# A minibinder for lymphocyte antigen 75

The target is lymphocyte antigen 75 from Amphibalanus amphitrite.

Target sequence: MLGPNTWIVLFLATRAALGCPNSQWLATGDDDCFLPLPPSMANVTADDALEICHDIEATSSLPEILDDEDQQMVHELSGGSNIWLGLRRSSSTSAWVWPSGKAAIFTKWANEQPVQGDENCVYMNFAQGAWYNSYCNSGSDTNIALCYVKWKEEMDKQ

Starting binder: GKEAEKRQIRARRAELRVQIAEVEAQIAEVEAQLAAADAADPDSPESRRLRRRRRGLKMQRRRLYIQDFMLKRRLEELEYGATLVELYLEAKR

Predicted structure:
Amino acid sequence: MLGPNTWIVLFLATRAALGCPNSQWLATGDDDCFLPLPPSMANVTADDALEICHDIEATSSLPEILDDEDQQMVHELSGGSNIWLGLRRSSSTSAWVWPSGKAAIFTKWANEQPVQGDENCVYMNFAQGAWYNSYCNSGSDTNIALCYVKWKEEMDKQ
Amino acid sequence: GKEAEKRQIRARRAELRVQIAEVEAQIAEVEAQLAAADAADPDSPESRRLRRRRRGLKMQRRRLYIQDFMLKRRLEELEYGATLVELYLEAKR
Repeated sequence: MLGPNTWIVLFLATRAALGCPNSQWLATGDDDCFLPLPPSMANVTADDALEICHDIEATSSLPEILDDEDQQMVHELSGGSNIWLGLRRSSSTSAWVWPSGKAAIFTKWANEQPVQGDENCVYMNFAQGAWYNSYCNSGSDTNIALCYVKWKEEMDKQ
Repeated sequence: GKEAEKRQIRARRAELRVQIAEVEAQIAEVEAQLAAADAADPDSPESRRLRRRRRGLKMQRRRLYIQDFMLKRRLEELEYGATLVELYLEAKR
């Protein structure tokens, strides 16, 4: 029969053991992990937000939204602030691409978005959860960064 | 005061952990039922119904996890004057 220490070890195999870089990340019960950054990191550019996420966890990125459930999660995590998304294009005529390399099939663009020109990064507006394009290296269109990693996939890589 | 708020937060987090465990059990049950239904016919009405129920349960679980996470961060603020991620980032500078 298994001893009481086996039960203790089994109970200590918690949700955190299943999956994020550390206990400061929100584990979702799936492979997705999120780290909302505090208001003291407000007014960063999209490029700054991405750099901060990489400094915290080198394999992380800005959020990827592939369906309505992802959209609702990220909108809820915005906490009353605009939030930079991982969606980006390399030029004004290039396709919008997520950090994974996936094309943007699911979208929540605001009315008349995206606009033409060199606004090649994307943020989610707090009020409606709608997406707007913006410059990657200027402006203060968002008040927080939100870091994202699909951690189990990252641990499965060499 | 702060100590009363911390006690209220800890109590709410204990409730959320129970609710999360209940939803996790429901998800496991639906996944077993779905595996059986899919083995018979993955395009059946029963398989589609079970997928919708699984999706609803996973959304409920996500909301509970977010609530617990926000309370965890509030508790850190009350105990330490800042969230632990703020302290980490300040120390890293």

None of these binders has been made or assayed; all structures and effects on binding are predictions.

## Contacts with the target's strands and nearby loops

The first variant is Y65Q/K72Q, in the binder's second helix. Tyr65 lies against target Thr28 and Gly29, and Lys72 hydrogen-bonds to the backbone of target Ser23. Provided both swaps are present, the binder's predicted hold on the target loosens sharply. No reliable bound arrangement emerges. Losing either the aromatic surface or the long, charged hydrogen-bond donor could be responsible. The starting binder remains the working design.

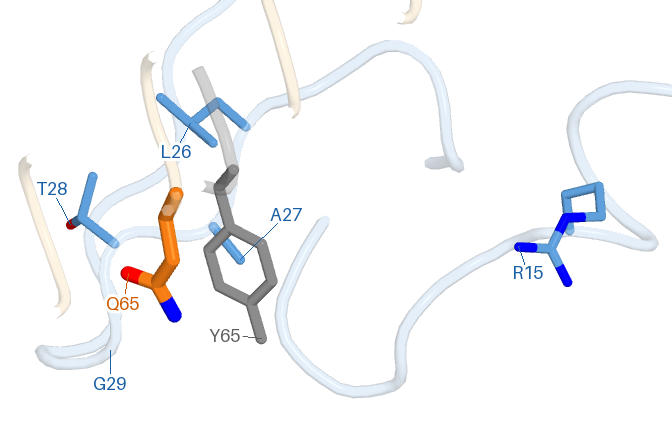
Y65Q near target Leu26, Ala27, Thr28 and Gly29, with the old side chain gray, the new one orange and the target's residues blue. Each close-up shows one of several predicted models, with close polar atoms joined by dashes; some don't hold up in repeat predictions, and the text doesn't count them.

V85D changes a valine in the third helix that nestles against target Leu35 and Pro38. It seems from the prediction that this variant binds far less strongly than the working design. Its placement on the target becomes uncertain, probably because a carboxylate gives up water between nonpolar side chains and finds no partner there. Val85 stays.

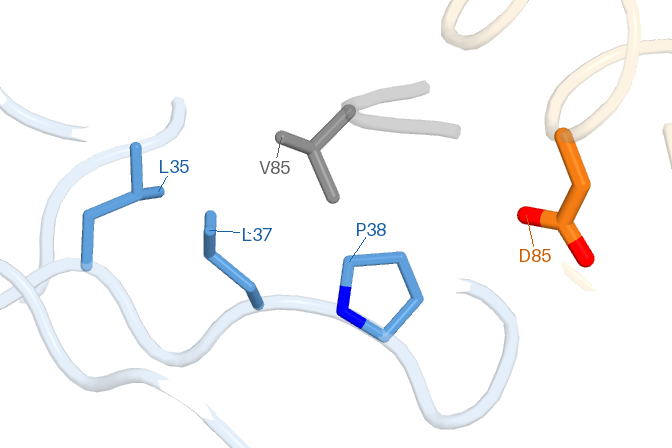
V85D, laid onto the earlier design's pose, with target Leu35, Leu37 and Pro38.

R61H/D68E returns to the second helix. Arg61 touches target Gly29 and forms a salt bridge with target Asp30, while Asp68 only grazes target Arg15. Per the model, the pair probably impairs recognition severely. There is no dependable complex to inspect. A shorter, mostly neutral histidine would struggle to keep the salt bridge, but Glu68 may share the blame. Both swaps are dropped.

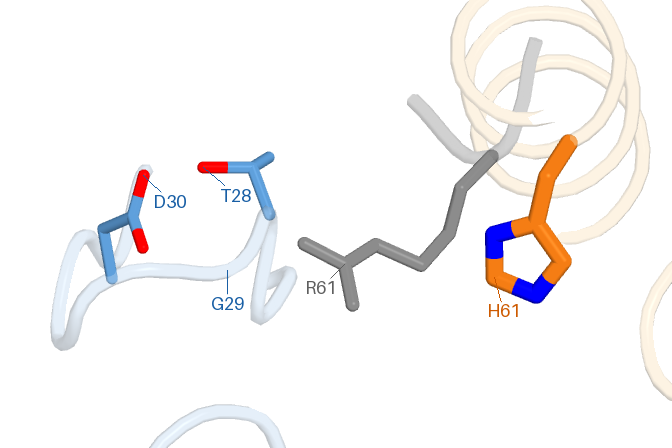
R61H beside target Thr28, Gly29 and Asp30.

Y65K/T83P replaces the tyrosine lying on target Thr28 and Gly29, along with a loop threonine that brushes target Pro38. With these swaps present, the modelled hold tightens. Lys65 still meets Thr28, Pro83 settles against Pro38, and the backbone of binder Val85 gains a hydrogen bond to target Gln24. Binder Arg61 slips off Gly29, and binder Leu84 eases away from Gln24. Proline may steady the entry to the third helix while adding nonpolar contact, though neither swap can be credited alone. This becomes the working design.

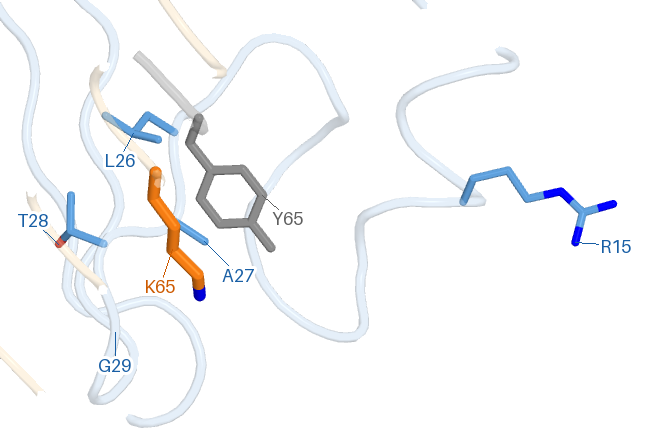
Y65K with target Leu26, Ala27, Thr28 and Gly29.

## Around target Gln24 and Ala27

E76Q removes the charge from binder Glu76, a second-helix residue in slight contact with target Gln24. The variant appears in the model to bind much less strongly than the working design. It finds no convincing position on the target, and so faint a contact does not explain so large a loss. The glutamate is kept.

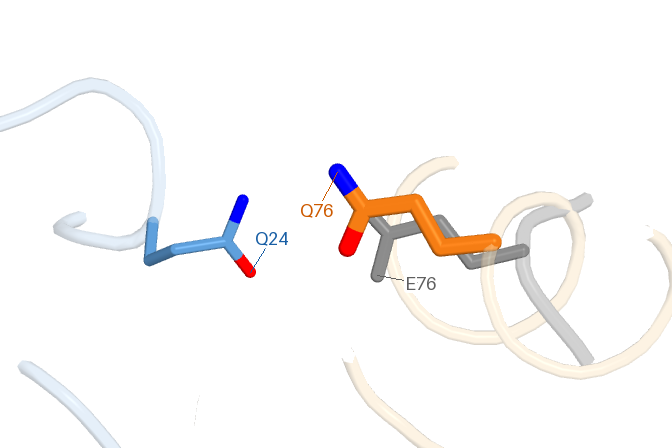
E76Q next to target Gln24.

L84I/Y88M alters the third helix, where Leu84 now just skims target Gln24 and Tyr88 has no consistent partner. Per the model, the pair probably enhances recognition. Ile84 rests more fully on Gln24, and Met88 reaches it lightly. The branched isoleucine may fit that side chain better, but the flexible methionine could also contribute. Both swaps enter the working design.

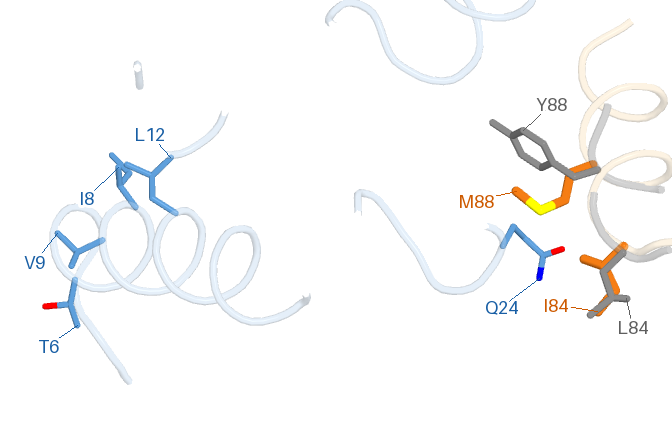
L84I/Y88M with target Gln24, Thr6, Ile8, Val9 and Leu12.

K65R changes a lysine that at this point only brushes target Leu26, Ala27 and Thr28. Provided Arg65 is present, the predicted grip stays about the same. The arginine hydrogen-bonds to the backbone of Ala27, and binder Arg61 forms a salt bridge with target Asp30, while binder Arg55 lies less closely on target Glu69. The gains and the loss may cancel, and either long, basic side chain seems acceptable here. The working design keeps Lys65.

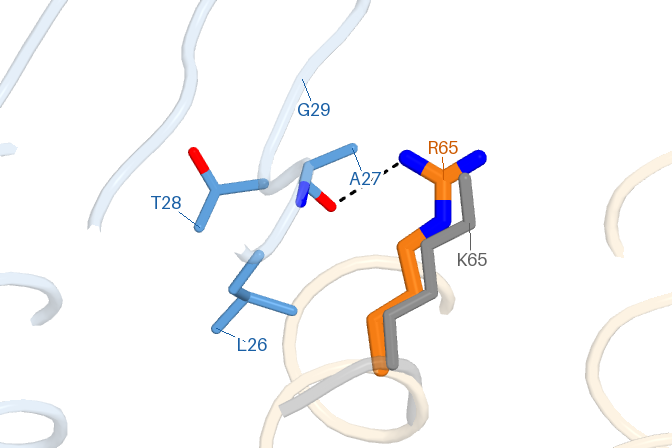
K65R, with the old binder laid onto the new pose, near target Leu26, Ala27, Thr28 and Gly29.

## Facing the target helix from Glu69 to Leu77

R63G strips the side chain from a second-helix arginine that lightly meets target Glu76. It seems that this variant binds less strongly in the model than the working design. Gly63 remains marginally in contact, and binder Glu76 gains a hydrogen bond to target Gln24. However, the binder's Lys58 loses a salt bridge to target Asp30, its Met59 leaves target Glu69, and its Arg62 leaves target Thr28. Glycine may loosen the helix, and it also removes a positive charge near an acidic residue. The swap is set aside.

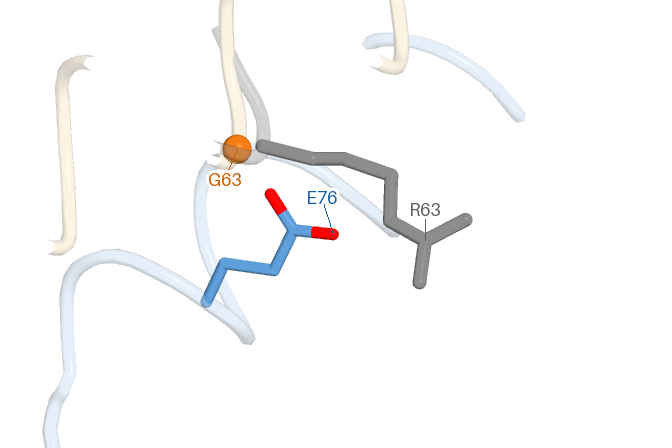
R63G opposite target Glu76.

R55I/M70I changes two more second-helix residues. Arg55 lies along target Glu69 and forms a salt bridge with it, and Met70 touches target Leu77. Per the model, the pair probably impairs recognition. Ile55 hardly reaches Glu69, and Ile70 has no lasting contact. Binder Arg62 and Leu89 also lose touch with target Thr28 and Leu37, respectively. Isoleucine cannot pair with a carboxylate and has less reach than methionine, so either swap could matter. Neither is kept.

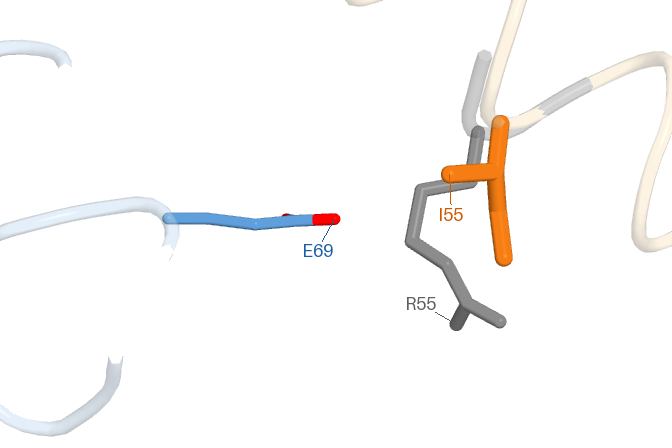
R55I facing target Glu69.

## The binder's loop and the backbone hydrogen bonds

A82G affects a loop alanine just before Pro83, with no regular contact on the target. Once Gly82 is present, the computed hold loosens greatly. The binder no longer adopts a trustworthy bound position. Contacts do not explain this, though added flexibility might unsettle the third helix. Ala82 stays.

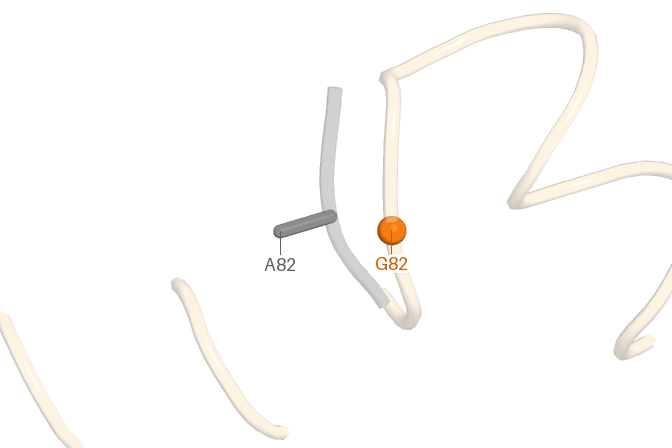
A82G, with no target residue close enough to be drawn.

R63Y/K92R replaces the arginine grazing target Glu76 and a third-helix lysine that hydrogen-bonds to the backbone of target Asp55. The prediction suggests that this variant binds less strongly than the working design. Tyr63 still grazes Glu76, Arg92 preserves the hydrogen bond, and binder Lys65 moves closer to target Thr28. These contacts show no clear cause. Both glycine and tyrosine remove the positive charge at position 63, which may matter, but an effect of Arg92 cannot be excluded. The working design is unchanged.

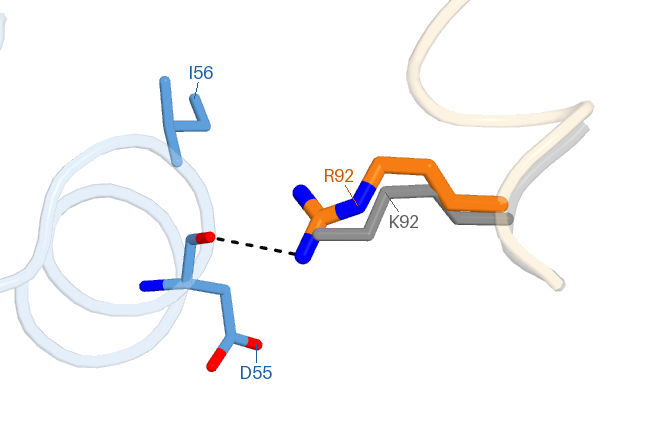
K92R with target Asp55 and Ile56.

K72I changes, on its own, the lysine that hydrogen-bonds to the backbone of target Ser23. Per the model, it probably does major harm to recognition. Ile72 makes no sustained contact, and its side chain cannot donate a hydrogen bond. Together with the earlier variant containing Gln72, this suggests that the site needs lysine's reach and charged tip. Lys72 is retained.

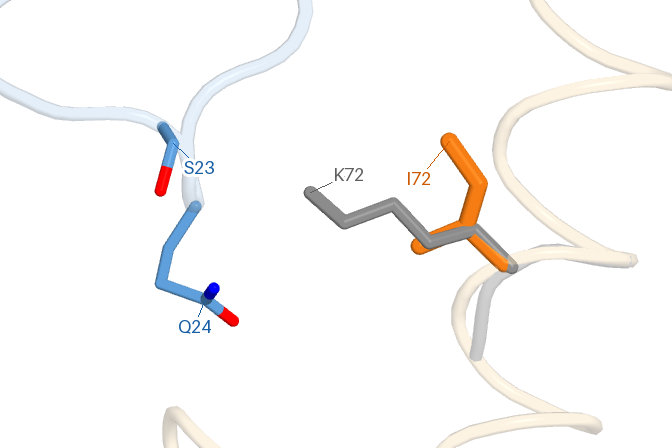
K72I beside target Ser23 and Gln24.

## Near target Leu77 and Glu69

M70F replaces the methionine touching target Leu77. Provided Phe70 is present, the binder's hold is expected to tighten. The ring contacts target Pro36, Leu77 and Gly79, and binder Ile66 gains contact with target Leu26. A broad nonpolar ring plausibly spans a patch that methionine only partly covers and that isoleucine failed to reach. Phe70 joins the working design.

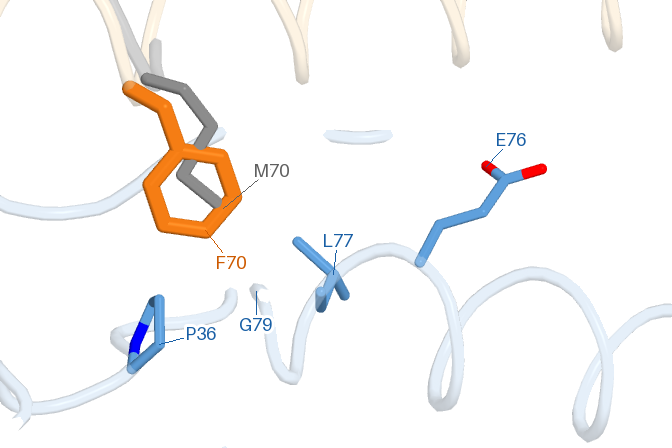
M70F among target Pro36, Glu76, Leu77 and Gly79.

R55N shortens the arginine that lies along target Glu69 and pairs with its charge. It seems that the modelled variant binds about as strongly as the working design. Asn55 has no stable contact, but binder Arg62 now forms a salt bridge with Glu69, which may compensate. This hints that position 70 contributed to the R55I/M70I loss, although both the replacement and the background differ. Arg55 is kept.

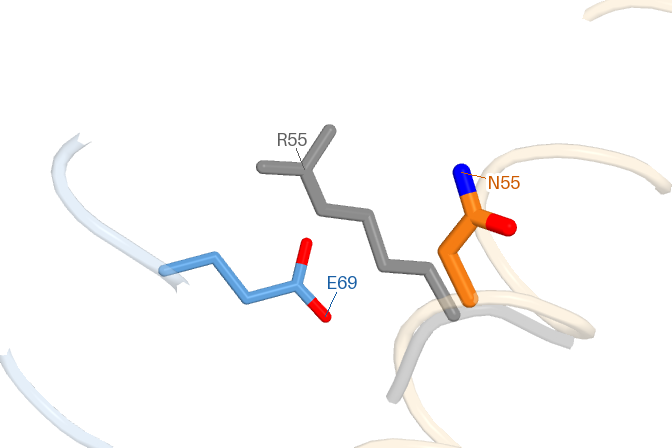
R55N facing target Glu69.

F70Y/E76N adds a hydroxyl to the ring lying on target Pro36, Leu77 and Gly79, and replaces the binder glutamate that skims target Gln24. Per the model, the pair probably impairs recognition. Tyr70 keeps Pro36 and Gly79 but trades close nonpolar contact with Leu77 for a hydrogen bond to its backbone. Asn76 has no consistent partner, and binder Val85 loses both its hydrogen bond to Gln24 and its contact with target Leu35. The hydroxyl may shift the binder, or the missing charge may hurt, as it seems to in E76Q. Neither swap is carried forward.

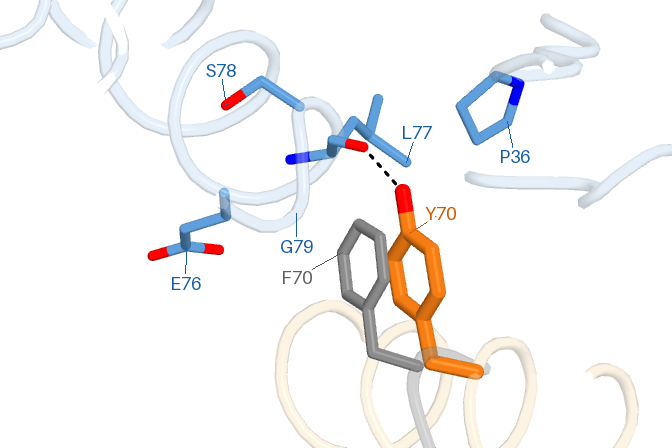
F70Y with target Pro36, Glu76, Leu77, Ser78 and Gly79.

## What the target wants

The best design overall carries Y65K/M70F/T83P/L84I/Y88M. It is predicted to bind far better than the starting binder, with a confidently modelled interface.

Final binder: GKEAEKRQIRARRAELRVQIAEVEAQIAEVEAQLAAADAADPDSPESRRLRRRRRGLKMQRRRLKIQDFFLKRRLEELEYGAPIVELMLEAKR

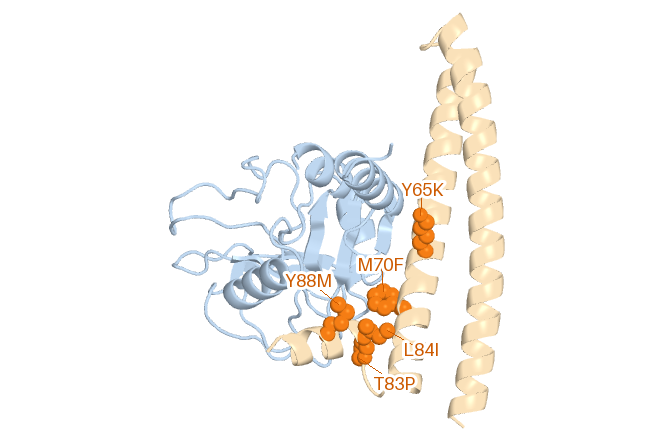
The whole final complex, with the target pale blue, the binder pale orange and the side chains that differ from the start as orange spheres.

The predictions favor a nonpolar center. Binder Ile66, Phe69 and Phe70 cover target Leu26, Pro36 and Leu77, with phenylalanine at 70 the only gain traced to a single swap. Binder Pro83, Val85 and Leu89 extend this surface across target Leu35, Pro38, Met41 and Ile56, while Ile84 rests on target Gln24.

Around that center, they favor long hydrogen-bond donors, especially binder Lys72 at the backbone of target Ser23. Binder Arg73 and Lys92 similarly reach the backbones of target Pro36 and Asp55, and binder Glu86 hydrogen-bonds to target Ser40. Position 65 accepts lysine or arginine, and target Glu69 can apparently take its positive partner from binder position 55 or 62.

The predictions argue against aspartate at binder position 85, isoleucine at 72 and glycine at 63 or 82. They also favor keeping binder Arg63 and Glu76, which appear to matter more than their light contacts suggest.